# Side-chain swaps in a nanobody modelled against SR1P

The starting design is a nanobody (VHH) that lies across the strands of its target, the GapA-binding peptide SR1P from Bacillales, with CDR3 reaching a target helix. All structures and binding outcomes here are computed, not measured.

Target sequence: MAKHDNVTSIQALQTWKAIPEQHREKLVRNVFCGKCGGAVEIVDYSIKKEKHGLLLRGKCRTCSGPVARVVENE

Starting nanobody: EVQLVESGGGLVQPGGSLTLSCAASGFTFSGKPMAWYRQAPGKKRELVAGIISEDVTEYMDSVKGRFTISRDNAKNSVYLQMNSLRAEDTAVYYCATPQSRYGNLVDLDDALWGQGTLVTVSS

In silico complex, binder last:
Amino acid sequence: MAKHDNVTSIQALQTWKAIPEQHREKLVRNVFCGKCGGAVEIVDYSIKKEKHGLLLRGKCRTCSGPVARVVENE
Amino acid sequence: EVQLVESGGGLVQPGGSLTLSCAASGFTFSGKPMAWYRQAPGKKRELVAGIISEDVTEYMDSVKGRFTISRDNAKNSVYLQMNSLRAEDTAVYYCATPQSRYGNLVDLDDALWGQGTLVTVSS
């Protein structure tokens, strides 16, 4: 039952797609996974707009554990 | 002028507690991801805990349930509460933050680092 809201709003998606594609590719491949102990790729993620930036929440490609990453506002 | 300064390290017995502090100056602190790293003798520096957003934290597995990262934006500070300390937690602890919006807590090439504070867990 307990979970985070994983719906990506139109505003969050538009903000995300405004980031150049080459940067988006780096952002999703350089996410900390506490179980793997290092950088992993985030998959199956949602994007939430927060007051200081975007929050990506998803799963570690390697261990399927939950991972998250922030992208700060300009 | 731009710096991170760690404090609160010391000698503590196994099972004991310490609170580390990291004071930031010279840059906009609010909204920045912050991390604690540690480096034990002969080992590579490893990410211990990160505060990714206001409500989102990450921990390495071995410290989950024992360590808590938090921040106080009014004091430009980040903290690491360390409980149930073990000998393997002995290390120099560093505070770090990425300097660009494209950096993250695992990308050391783009990070601002403090000088570190030593934590020794010994009976």

Numbering is sequential along each chain and follows no antibody scheme. In CDR1, S30 hydrogen-bonds to target H52, K32 forms a salt bridge with target E72, and P33 rests on target V70 and E72. In CDR2, I52 lies against target A68 and R69, V56 against target L55, and E58 against target F32. Framework L47 also meets target F32, while framework D61 contacts target G34 and K35.

In CDR3, R101 engages target E72 and E74, and Y102 leans on H23 and L27 of the target helix. Binder G103, N104 and V106 together cover target R69, N30, F32 and A39. Each round makes its swaps on the running best, initially this design.

## CDR3 and neighbouring CDR2 positions

Round 1 makes Y102H/G103F, and predicted affinity falls sharply. Binder Y102 had rested on target H23 and L27, and both replaced residues had hydrogen-bonded through their backbones to target R69. The variant has no reliable pose. Histidine offers the helix less surface and phenylalanine may crowd the loop, so either could be responsible.

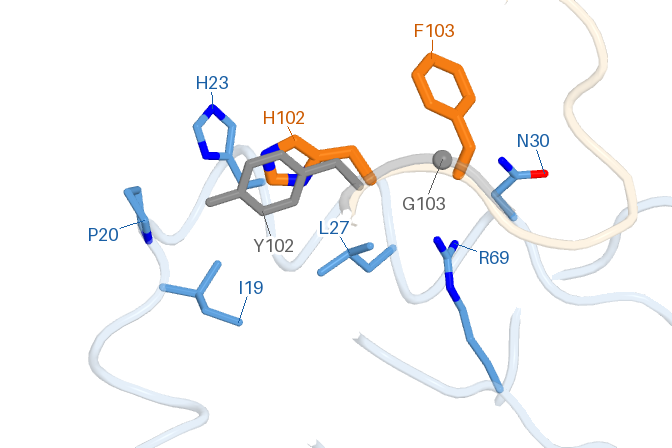
Y102H/G103F beside target H23, L27 and R69, with old side chains in gray, new ones in orange and target residues in blue. In every panel, a dashed line is a polar contact in that particular model; a bond that most other predictions lack is treated as absent in the text.

In round 2, I52T/S100T comes out far behind in the prediction. In the running best, binder I52 sits on target A68 and R69, whereas S100 only grazes target E72. The variant cannot be placed with confidence, but a smaller, more polar residue at 52 plausibly covers the strand less well.

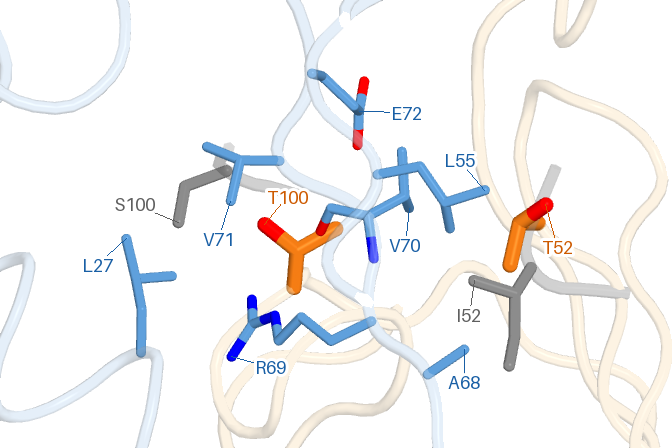
I52T/S100T laid onto the earlier design's pose, near target A68, R69, V70 and E72.

Round 3 tries Y102L/V106Y, which is inferior by the score. It removes the aromatic ring from target H23 and L27 and puts a bulky one where valine had fitted against target N30, F32 and A39. With no dependable pose, lost packing and new crowding both remain conjectures.

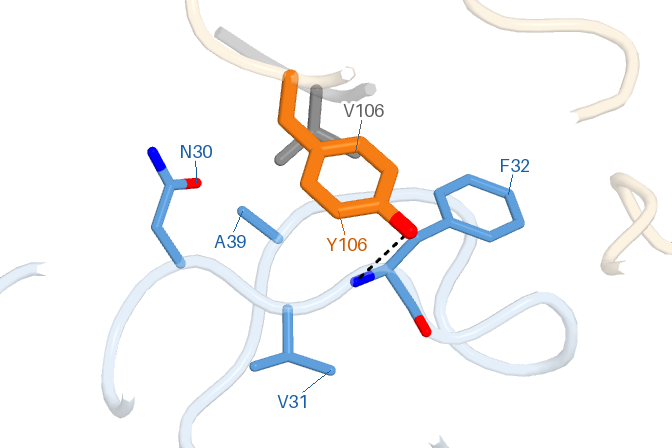
V106Y near target N30, F32 and A39.

With R101A/Y102Q in round 4, predicted affinity is lower. Binder R101 had made a salt bridge to target E74 and a hydrogen bond to the backbone of target E72, neither of which an alanine side chain can supply. Glutamine also gives up the ring that lay on the target helix. The new binding mode is uncertain.

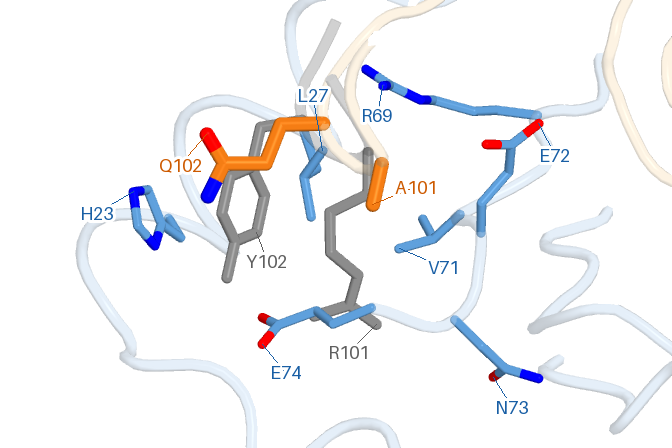
R101A/Y102Q with target H23, L27, E72 and E74.

Round 5 introduces Y59K/R101K, and the modelled interface deteriorates. Binder Y59 had only brushed target F32 and G34. Lysine at 101 keeps the positive charge but lacks arginine's broad guanidinium group, which may be needed to reach target E74 and the E72 backbone together. No trustworthy pose confirms this, and Y59K may contribute.

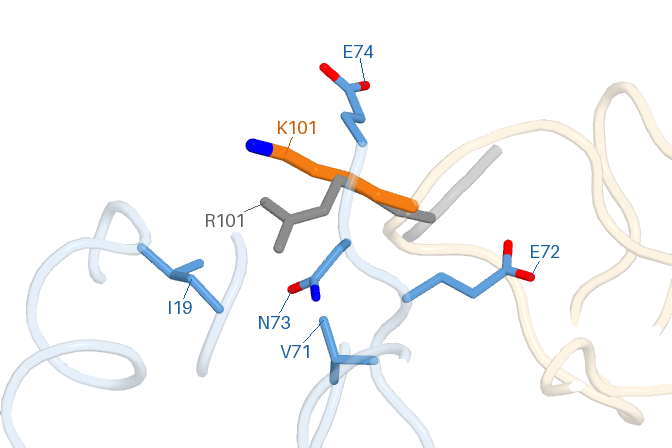
R101K near target I19, E72 and E74.

In round 6, G103S/L105I/V106N comes out ahead in the prediction. Binder N106 keeps valine's contact with target F32, drops that with A39 and adds a hydrogen bond to target N30. Binder S103 retains the backbone bond to target R69, and I105 skims target F32, where leucine had no lasting contact.

Elsewhere, the R101 backbone gains a bond to target R69, while binder I52 and E58 lose contacts with target A68 and D61 loses its backbone bond to target G34. An amide at 106 plausibly suits a site that is part polar and part aromatic, although no swap is isolated. All three enter the running best.

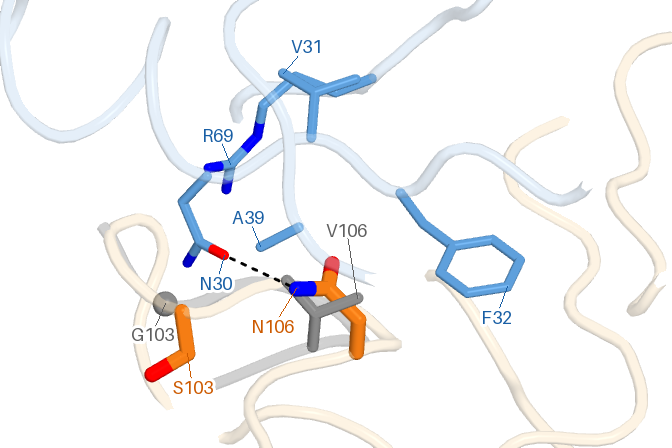
G103S/V106N with target N30, F32, A39 and R69.

## CDR1 and the edges of the site

Round 7 makes G31F/P98F, and predicted affinity falls. Binder F31 lies against target H52, which glycine had scarcely reached. However, F98 loses proline's faint contact with target E72, and binder P33 also comes away from E72. Removing the proline may alter the shape of CDR3 enough to outweigh the added packing.

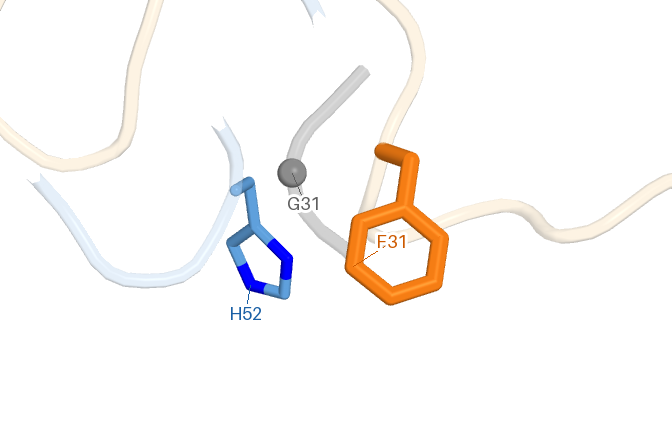
G31F beside target H52.

G31T/E58L, in round 8, is superior by the score. Binder T31 settles against target H52, while L58 only grazes target F32 and A68, where glutamate had pressed on F32. Binder I52 regains target A68, and D61 recovers its backbone bond to target G34. Removing a charge beside a nonpolar patch may let these neighbours seat better, though T31 could also matter. Both swaps are carried forward.

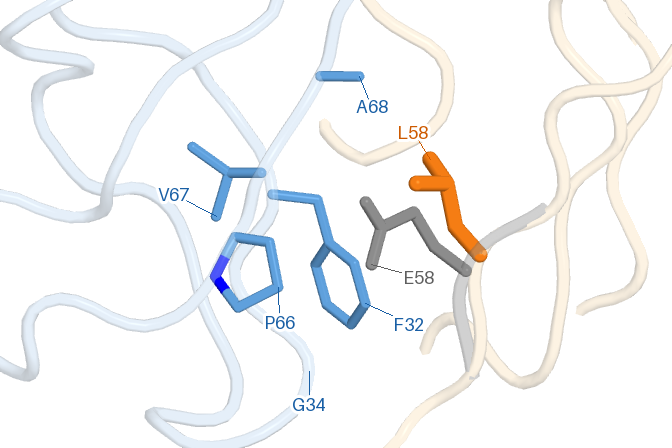
E58L near target F32, G34 and A68.

## The CDR3 contacts and their surroundings

Round 9 tries I52W/N104D/N106I, and the modelled interface deteriorates badly. Binder I52 had covered target A68, R69 and V70, and both asparagines had hydrogen-bonded to target N30, N104 to its backbone. No convincing pose emerges. Tryptophan may be too large, aspartate cannot donate a side-chain hydrogen bond, and isoleucine has no polar group to offer N30.

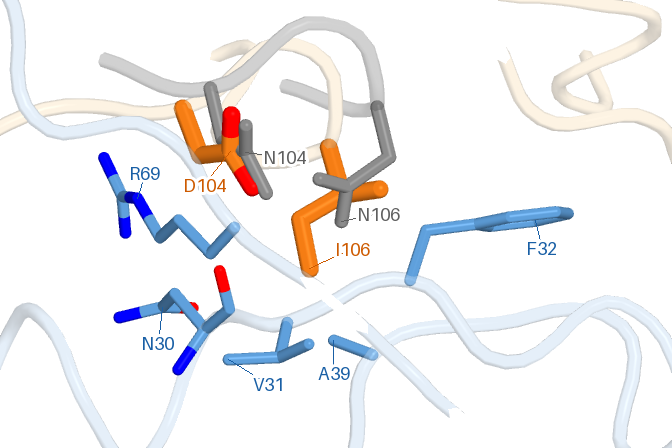
N104D/N106I with target N30, F32 and R69.

After T31N/R101Q in round 10, predicted affinity is much lower. Binder T31 had contacted target H52, and R101 had lain along target I19, E72 and E74. The variant's placement is unresolved, but neutral glutamine cannot preserve the salt bridge to E74, a likely part of the cost.

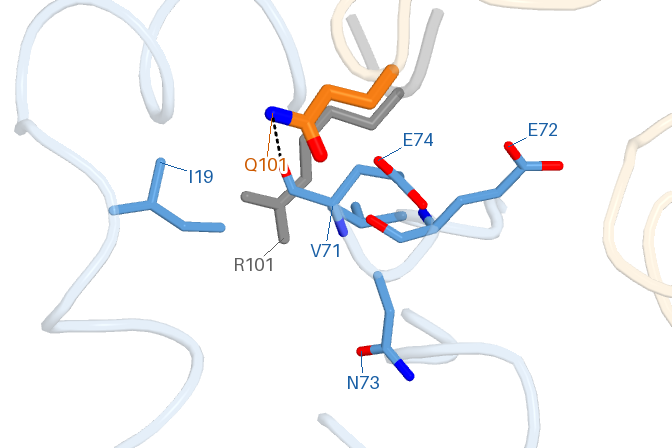
R101Q near target I19, E72 and E74.

In round 11, S53G/Y59F/R101S is far inferior by the score. Binder S53 had made only glancing contact with target E50 and L55, as had Y59 with target F32 and G34. Without a firm pose, suspicion falls mainly on serine at 101, which has neither the reach nor the charge to pair with target E74.

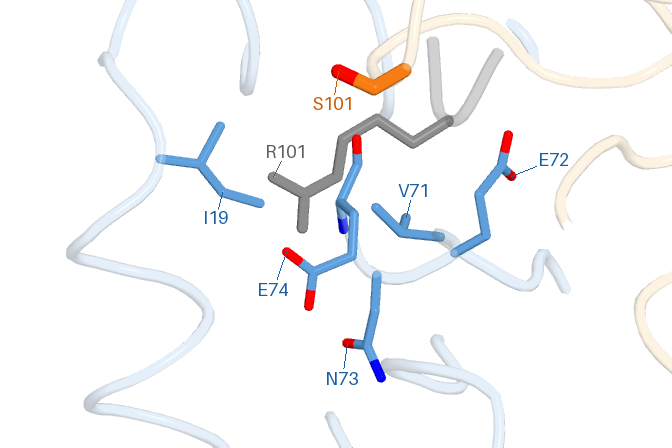
R101S near target I19, E72 and E74.

Round 12 makes Y59L/Y102T, and predicted affinity falls steeply. In the running best, Y102 hydrogen-bonds to target H23 and lies against H23 and L27, while Y59 remains peripheral. Short, branched threonine probably cannot span that helix surface, although the variant's own contacts are uncertain.

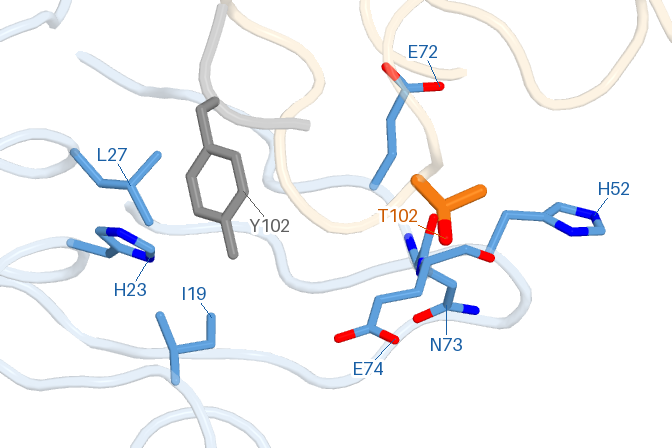
Y102T laid onto the earlier design's pose, with target I19, H23 and L27.

S53R/Y102W/D107S, in round 13, comes out far behind in the prediction. Tryptophan keeps an aromatic ring for target H23 and L27, but it is larger than tyrosine and lacks the hydroxyl. Aromatic character alone may be insufficient. No pose is reliable, however, and the swaps at binder 53 and 107, previously in light contact with target E50, L55 and N30, may share the blame.

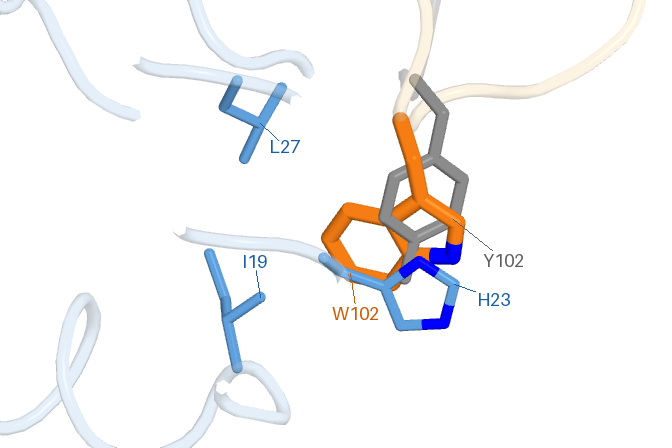
Y102W beside target I19, H23 and L27.

## Loop contacts across the target's strands and helix

Round 14 introduces K32N/P33K, and predicted affinity is far lower. Binder N32 has no stable contact, so the salt bridge to target E72 disappears. Binder K33 still lies on target V70 and E72 and adds a hydrogen bond to the V70 backbone. Moving the charge along by one residue does not restore the ion pair, and losing proline may also loosen CDR1.

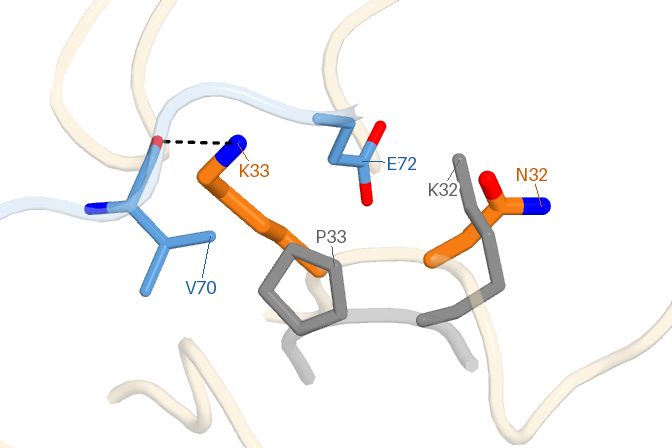
K32N/P33K with target V70 and E72.

With L58D/Y102Q in round 15, the modelled interface deteriorates. Binder Q102 keeps target L27 and makes a backbone hydrogen bond to target N30, but loses H23. Binder D58 meets target F32 and bonds to the G34 backbone, and binder I105 also closes on F32. Meanwhile, D61 loses its bond to target G34 and I52 leaves target V70. The new contacts apparently do not repay these losses.

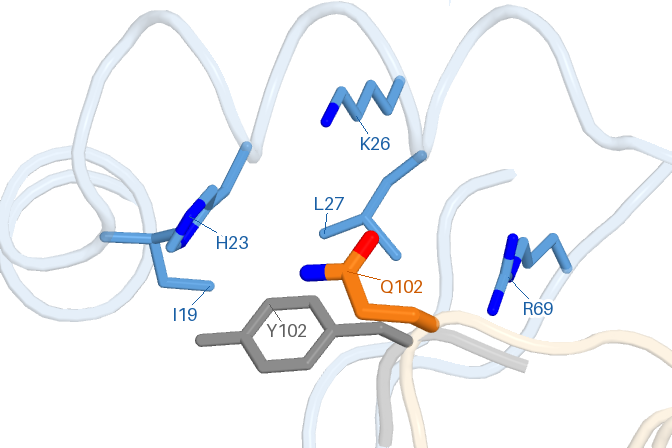
Y102Q near target H23, L27 and R69.

Round 16 makes T31G/L108E, and predicted affinity rises. The restored glycine only brushes target H52 and E72, and binder position 108 has no persistent contact before or after. Binder V56 gains packing against target L55, while Y102 loses its hydrogen bond to target H23. These contacts do not readily explain the gain. Both swaps are kept.

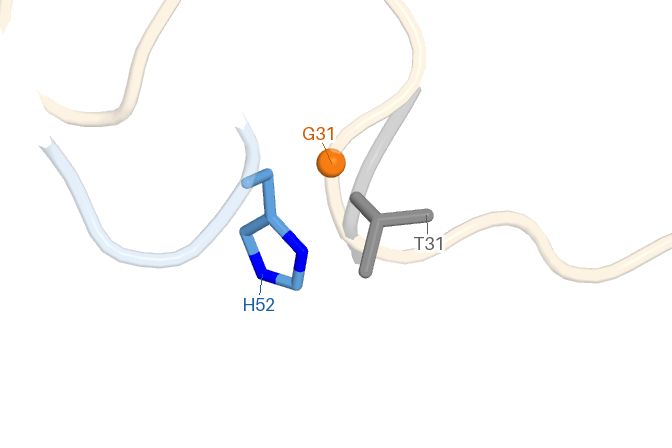
T31G beside target H52.

## The whole interface

The round 16 design is the overall best. It differs from the start by E58L/G103S/L105I/V106N/L108E, comes out far ahead of it in the prediction, and has a confidently modelled interface.

Final nanobody: EVQLVESGGGLVQPGGSLTLSCAASGFTFSGKPMAWYRQAPGKKRELVAGIISEDVTLYMDSVKGRFTISRDNAKNSVYLQMNSLRAEDTAVYYCATPQSRYSNINDEDDALWGQGTLVTVSS

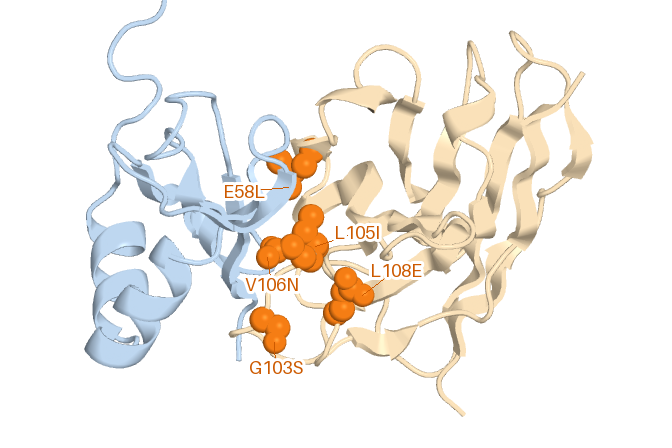
The final complex, with the target in pale blue, the binder in pale orange and side chains that differ from the start as orange spheres.

The predictions favor positive charges facing the target's acidic end: lysine at binder 32 for target E72, and arginine at 101 for target E74. They also favor tyrosine at 102 against target H23 and L27. Every variant that replaces R101 or Y102 falls behind, although each carries other swaps too.

Along the target strands, the favored design uses modest nonpolar side chains at binder P33, L47, I52 and V56, flanked by hydrogen bonds from S30 to target H52 and from the D61 backbone to target G34. Target N30 takes polar partners in binder N104, N106 and D107, and a small residue at binder 103 keeps a backbone bond to target R69. Binder L58, I105 and E108 accompany gains, but their individual contributions are unresolved.

The predictions argue against removing or shifting either positive charge, replacing the tyrosine, or placing bulky aromatics at binder 52, 103 or 106. Extra contact at the rim, as at binder 31, brings no consistent predicted benefit.